Researcher: The surface our nanobody covers is a largely helical face of the bacterial RNA polymerase sigma factor for the flagellar operon. Both chains are numbered sequentially, without an antibody numbering scheme.

The target is: MNSLYTAEGVMDKHSLWQRYVPLVRHEALRLQVRLPASVELDDLLQAGGIGLLNAVERYDALQGTAFTTYAVQRIRGAMLDELRSRDWGAAQRATQRA

The starting nanobody is: QVQLVESGGGLVQAGASLRLSCAASGSLVNARGHIMGWYRQAPGKQRELVAAISASGRTTNYADSVKGRFTISRDRAKNMVYLQMNSLKPEDTAVYYCNFLLIRTDGHYPSWGQGTQVTVSS

The two are predicted to dock like this:
């Protein structure tokens, strides 16, 4: 990843990371609604955070996709991968309609 | 807070392997909503993500330049995170930093280690 500039004209992942941490929370809450009570929000936050780090690292503005759109895809994918690695049937149902 | 101590760096020949270790301690080390990872910084370059692992150990991410060669893992009971680095190249020469990132609904809180030097000679 390397967007050319942040809003302040500085290229750093800290600014992107800080700006988009709330997106991880939003996506985790959105997914949690469809999951068993045994899945805690913190479990989704840790996984979604990995997705956001991946998005910050790999984002290519030249592809024409907005960072937010790209990041949501990476966050969701990371959370679903976490659920699949725990062998929960709920991960299958969440991917069906997500 | 979280304190991080890296070890395992050194000088090796191209093609060799190293295993880096990061010992985490402190009052927040057991918080469930965190990510640990390895970053590196070569002289004159920005610090870059190498690999990250979720608190559960189940989800990982790798920079493209290290995928297939490096493996991040953790021992949750010992609060250790490891980076197995195989097929090392001169381009991997950098200071490697352990990172603990706590993600909460109100923000995020990074902690950094002091770094361990890895030098790969051609």

Modeller: Every structure and binding effect here is computed, not measured. Initially, the binder's I35 in CDR1 lies against the target's Q46, G49, I50 and L53. CDR2 reaches the target's Q46 and E82, and CDR3 its W17, V21 and R25.

Researcher: Taking that as our working design, how would you describe the impact of T105I on binding?

Modeller: Negligible, by prediction, so the working design stays. In CDR3, threonine rests against the target's R25. Isoleucine makes a backbone hydrogen bond there and reaches the target's L29, but the binder's T59 loses its bond to the target's E82. Gains and losses may cancel.

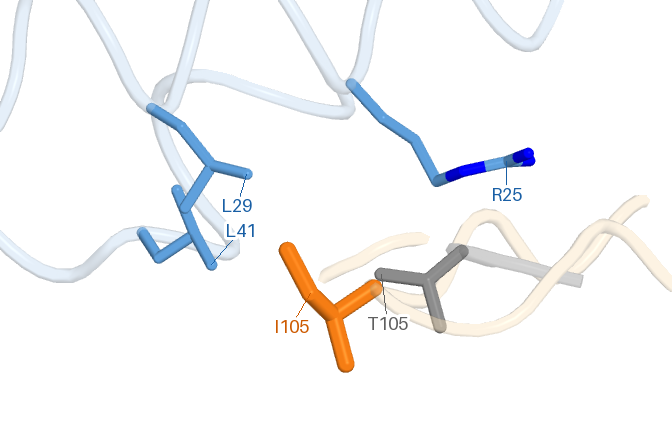
T105I near the target's R25 and L29, with the old side chain gray, the new one orange and target residues blue. Only one of the repeated predictions is pictured each time, with dashes for its possible hydrogen bonds; the description keeps to bonds found in a majority of the models.

Researcher: What's the binding verdict on R104M+H108F?

Modeller: Unfavorable: weaker predicted binding. Both sit in CDR3, where R104 has no stable contact and H108 leans on the target's V21. With these greasier side chains the binder has no reliable placement, so the contacts can't explain the loss.

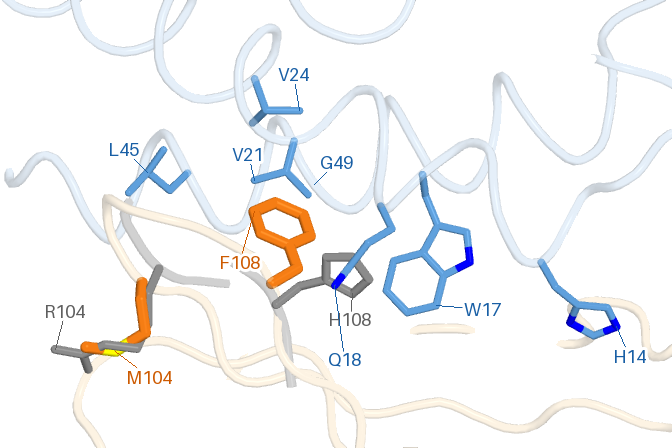
R104M+H108F with the target's W17, Q18 and V21.

Researcher: How does I35F+H108F change affinity for the target?

Modeller: It probably lowers it greatly, and again the modelled docking is uncertain. The binder's I35 lies over the target's G49 and I50, where a ring may be too bulky. Both variants with H108F fare poorly, though, so I can't blame position 35 alone.

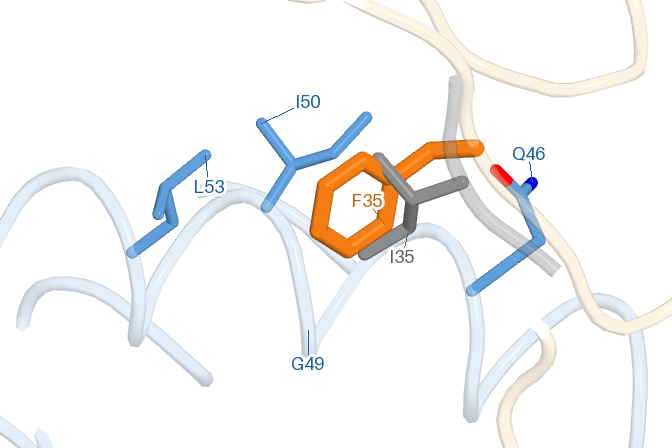
I35F beside the target's Q46, G49, I50 and L53.

Researcher: Up, down or flat: how does T59N affect binding?

Modeller: Up, in the prediction, and it enters the working design. This CDR2 residue keeps its contact with the target's I50 but loses its hydrogen bond to E82. Meanwhile the binder's R58 gains a hydrogen bond to the target's S85, and its N61 and D64 pick up the target's L53 and E57. Asparagine may let its neighbors settle better.

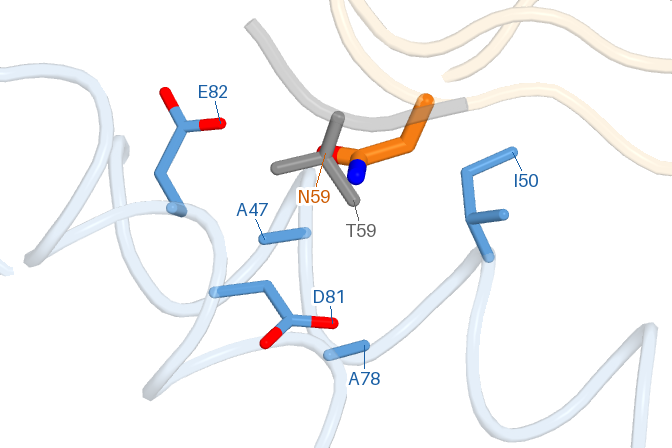
T59N near the target's A47, I50 and E82.

Researcher: Would I53T hurt the binder's grip on the target?

Modeller: Yes, it is expected to weaken it. Either side chain at this CDR2 position only grazes the target's I50, yet the binder's A55 and S56 lose contacts with the target's Q46. Perhaps isoleucine supports the loop in a way the smaller, polar threonine can't.

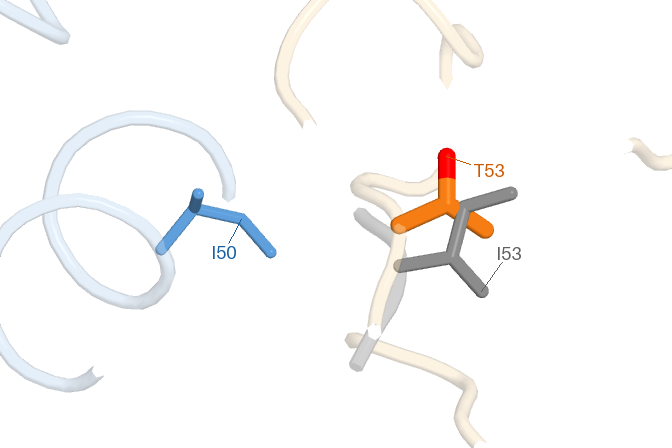
I53T beside the target's I50.

Researcher: Is S56H+G107T a favorable change?

Modeller: Yes, strongly favorable in the model, and both substitutions join the working design. In CDR2, histidine keeps serine's hydrogen bonds to the target's Q46 and adds packing against it. In CDR3, threonine gives up glycine's backbone bond to the target's R25. The binder shifts, bringing its R32, I35 and L49 to the target's Q46, W17 and E57, respectively. Neither substitution can take the credit alone.

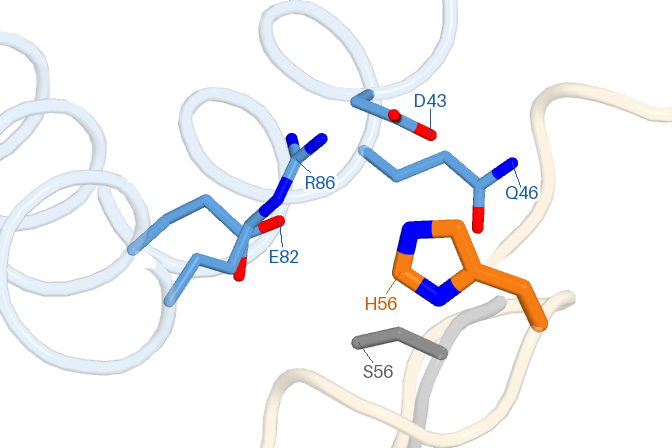
S56H with the target's D43, Q46, E82 and R86.

Researcher: What impact does L101F+L102V have?

Modeller: Negative, the prediction says. In CDR3, phenylalanine extends L101's contact with the target's W17 to Q18 and V21, but valine loses L102's backbone bond to W17. The binder moves, and its R58 loses a salt bridge to the target's D43. The wider hydrophobic contact apparently doesn't compensate.

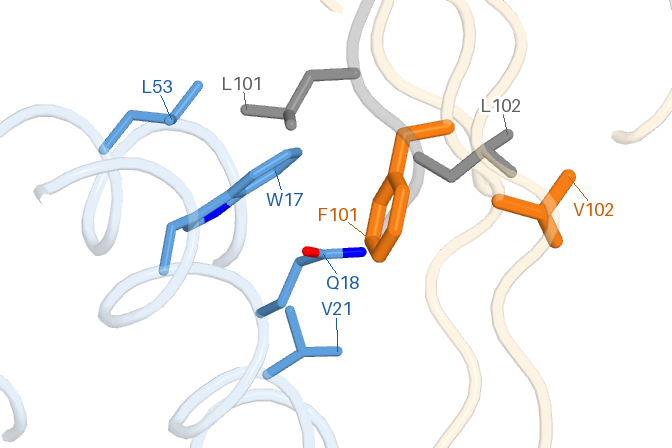
L101F+L102V near the target's W17, Q18 and V21.

Researcher: And the verdict on R32K+I35W?

Modeller: Much weaker predicted binding. In CDR1, lysine loses R32's backbone bond to the target's Q46. Tryptophan touches Q46 but leaves the target's W17, G49 and I50, which isoleucine covers. The binder docks differently altogether, possibly because so large a ring doesn't fit.

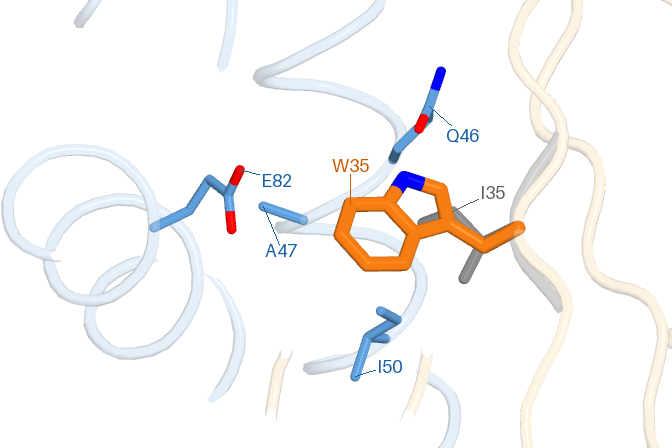
I35W with the target's Q46, A47 and I50, the old binder laid onto the new pose.

Researcher: What does I35Q+N59D do to affinity?

Modeller: It is predicted to lower it sharply, with no trustworthy structure to inspect. In the working design, the binder's N59 now hydrogen-bonds to the target's E82 and A47 backbone. Aspartate could repel E82, while glutamine puts a polar group at I35's hydrophobic contact. Either could be responsible.

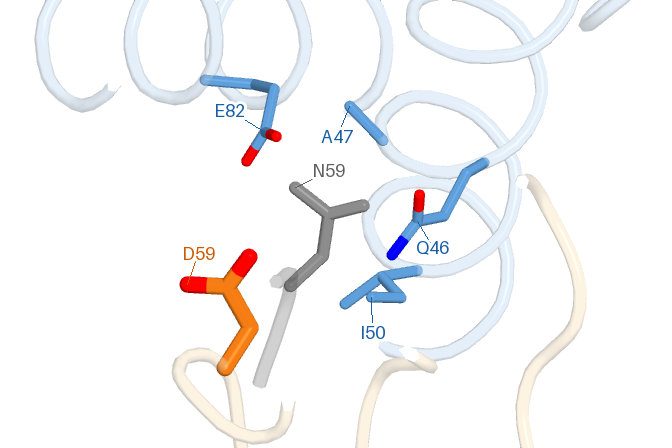
N59D near the target's A47, I50 and E82.

Researcher: Up, down or flat for N59T+H108D?

Modeller: Far down, as modelled. Restoring threonine keeps contact with the target's I50 but drops the bonds to A47 and E82. The binder's H108 only brushes the target's H14 and Q18, and aspartate holds nothing steadily. The binder shifts and loses hydrogen bonds to the target's Q46. This fits the earlier preference for asparagine, though H108D may contribute.

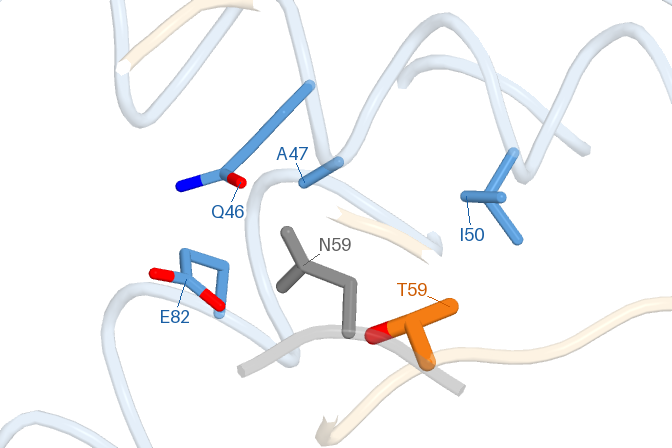
N59T with the target's Q46, A47, I50 and E82.

Researcher: Would N61P+R104L loosen the grip?

Modeller: Yes, binding is predicted to weaken. Proline in CDR2 swaps contact with the target's N54 for I50, while position 104 stays marginal. The binder's H56 and N59 lose hydrogen bonds to the target's Q46 and A47, so proline's rigid backbone may disturb the loop.

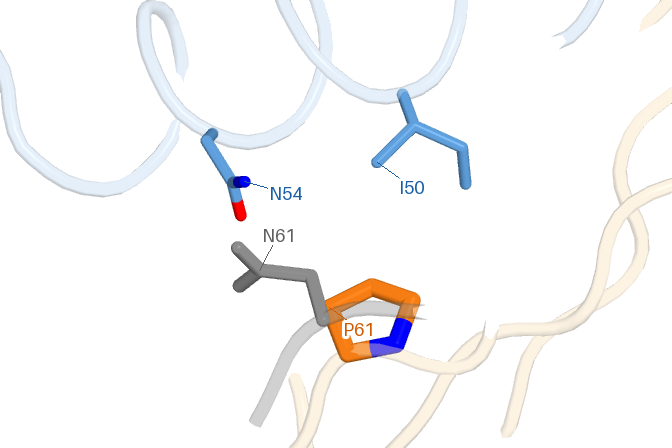
N61P beside the target's I50 and N54.

Researcher: Is A52K favorable?

Modeller: No, the computed effect is strongly unfavorable. This CDR2 alanine lies just within reach of the target's I50 and L53. Lysine presses on I50, the binder shifts, and its R32, I35 and L49 lose the target's Q46, W17 and E57. A long, charged side chain seems ill-suited to this close, hydrophobic spot.

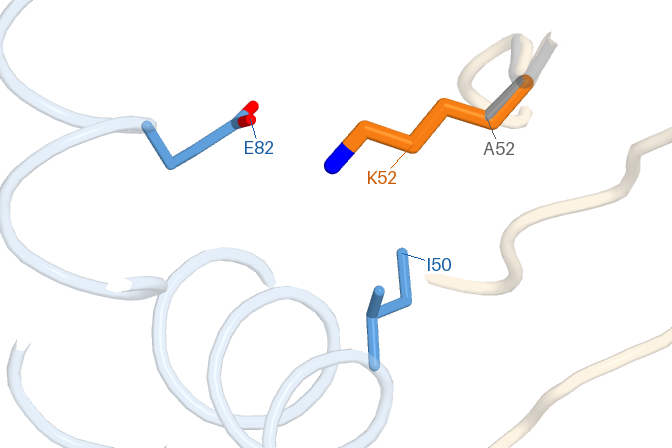
A52K with the target's I50 and E82, the old binder laid onto the new pose.

Researcher: How would you describe the impact of L102N+T105S?

Modeller: Negative, by prediction. Asparagine loses L102's backbone bond to the target's W17. T105 now rests on the target's V21 and P22, whereas serine, a methyl group smaller, only skims R25. CDR3 seems to loosen on this helix, although the binder's R104 gains a backbone bond to the target's R25.

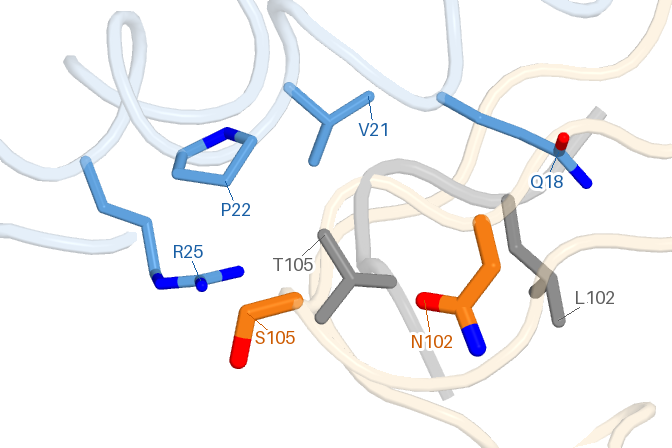
L102N+T105S near the target's V21, P22 and R25.

Researcher: What's the verdict on N59R+T105V?

Modeller: Unfavorable: weaker modelled binding. Arginine might seem a natural partner for the target's E82, but it only lies against A47 and I50, without asparagine's hydrogen bonds. Valine slips off the target's V21 and P22, and the binder shifts. Either substitution could carry the cost.

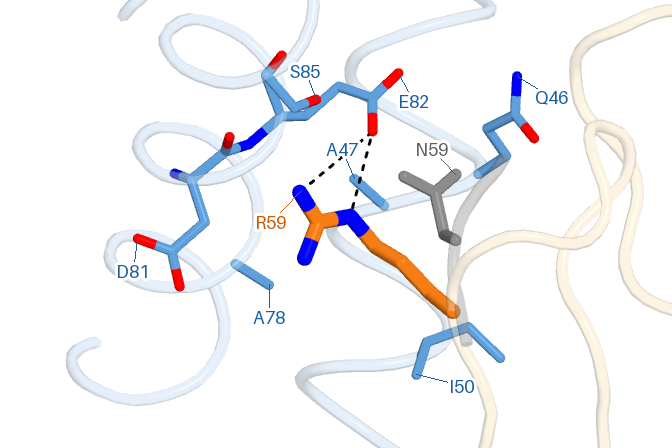
N59R with the target's A47, I50, D81 and E82.

Researcher: How does I35Y+R104W change affinity?

Modeller: It probably lowers it a great deal. Tyrosine keeps isoleucine's contacts and hydrogen-bonds to the target's backbone at L45, Q46 and G49, while tryptophan reaches L45. But the binder's R32, N59 and L102 lose bonds to the target's Q46, A47 and W17. The added bulk may win local contacts at the expense of the overall fit.

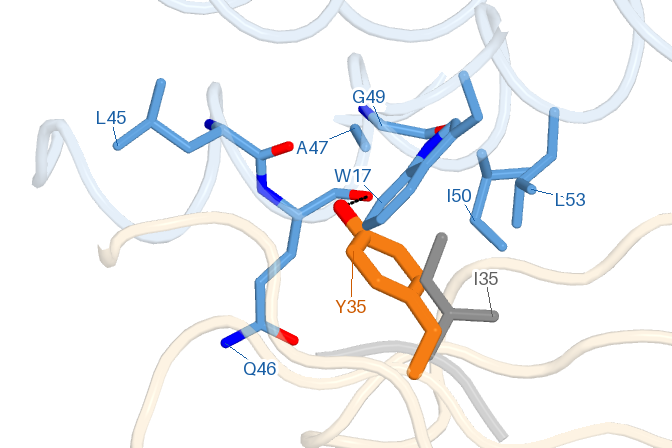
I35Y among the target's W17, L45, Q46, G49 and I50.

Researcher: Up, down or flat for N59Y+R104K?

Modeller: Steeply down, in the prediction. Tyrosine still hydrogen-bonds to the target's E82 but loses the A47 backbone bond and the I50 contact. Lysine, like arginine, hardly meets the target. That suggests reaching E82 isn't enough at position 59, though the substitutions aren't separated.

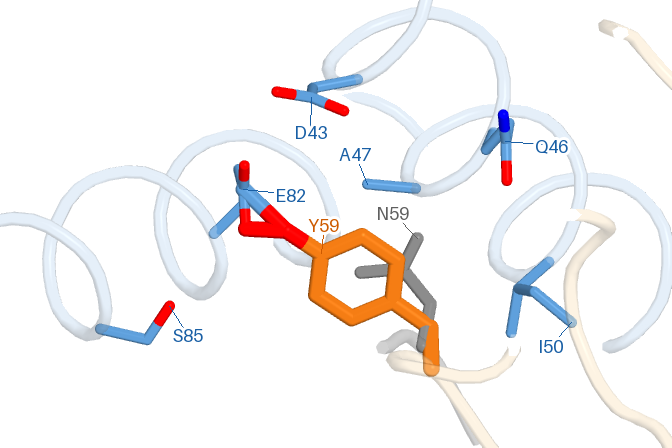
N59Y near the target's A47, I50 and E82.

Researcher: Would R58G hurt the grip?

Modeller: Yes, severely, according to the model. This CDR2 arginine forms salt bridges with the target's D43 and E82, despite the like-charged R86 nearby. Glycine loses them, the binder shifts, and bonds to the target's Q46, A47 and W17 go too. Arginine appears to anchor the loop, and glycine's flexibility may add to the loss.

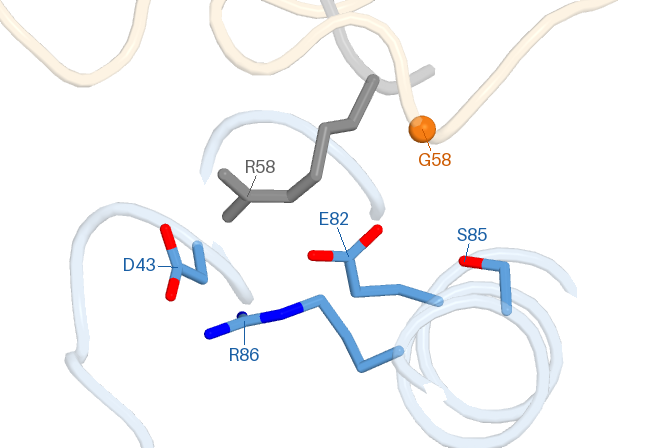
R58G with the target's D43, E82, S85 and R86.

Researcher: Is H56S+Y109S a favorable change?

Modeller: Yes, it is predicted to be favorable, and the working design takes both. Serine at 56 keeps the hydrogen bonds to the target's Q46, so histidine's ring seems dispensable. Position 109 in CDR3 has no lasting contact either way. The binder's R58 gains the target's S85 but loses D43, and its N59 loses the A47 backbone bond. The contacts don't readily explain the gain.

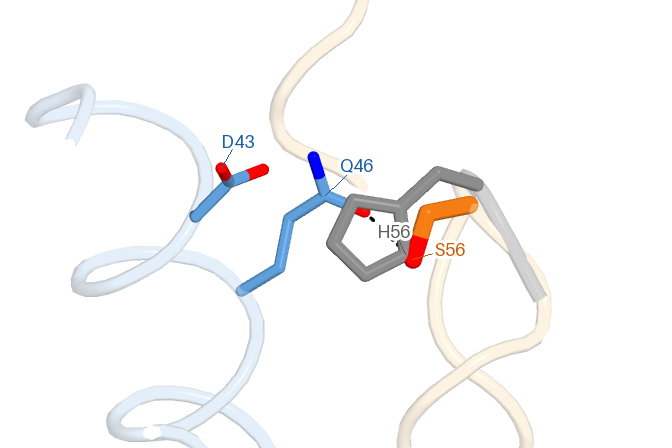
H56S beside the target's D43 and Q46.

Researcher: Which design comes out best overall?

Modeller: That last variant, which carries T59N+G107T+Y109S relative to the start. Its predicted binding is far better, and its interface is modelled with confidence.

Its sequence is: QVQLVESGGGLVQAGASLRLSCAASGSLVNARGHIMGWYRQAPGKQRELVAAISASGRNTNYADSVKGRFTISRDRAKNMVYLQMNSLKPEDTAVYYCNFLLIRTDTHSPSWGQGTQVTVSS

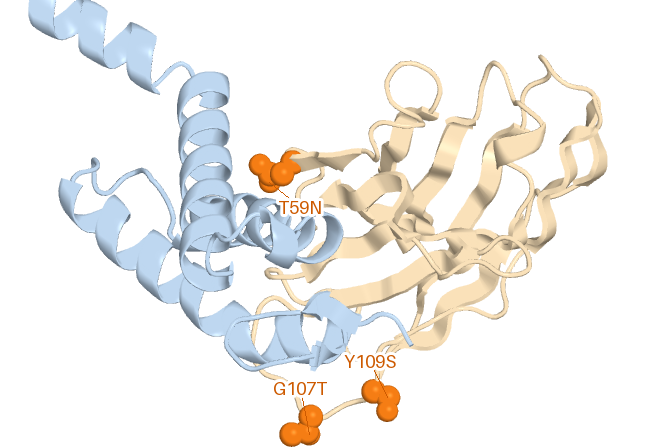
The final complex, with the target pale blue, the binder pale orange and side chains that differ from the start as orange spheres.

Researcher: So what does this target want from a binder?

Modeller: The predictions favor a close fit around the target's Q46 to I50. The binder's R32, A55 and S56 make backbone hydrogen bonds to that Q46, and a small polar side chain suffices at 56. Isoleucine at 35 covers the target's G49 and I50. Every aromatic or polar replacement fares much worse, though always alongside another substitution.

Toward the target's E82, they favor arginine at binder position 58 for a salt bridge, and asparagine at 59 for a hydrogen bond and packing on the target's A47 and I50. A small residue at 52 and a hydrophobic one at 53 appear to support this region.

In CDR3, they favor keeping L101 and L102 at the target's W17, with I103 against its V24, Q46 and G49. T107 and S109 come with improved variants, but neither is isolated or holds a steady contact.

The predictions argue against a long charged residue at 52 or losing arginine at 58, and, less directly, against bulk at 35 or proline at 61. They also discourage adding local contacts that cost the surrounding hydrogen bonds.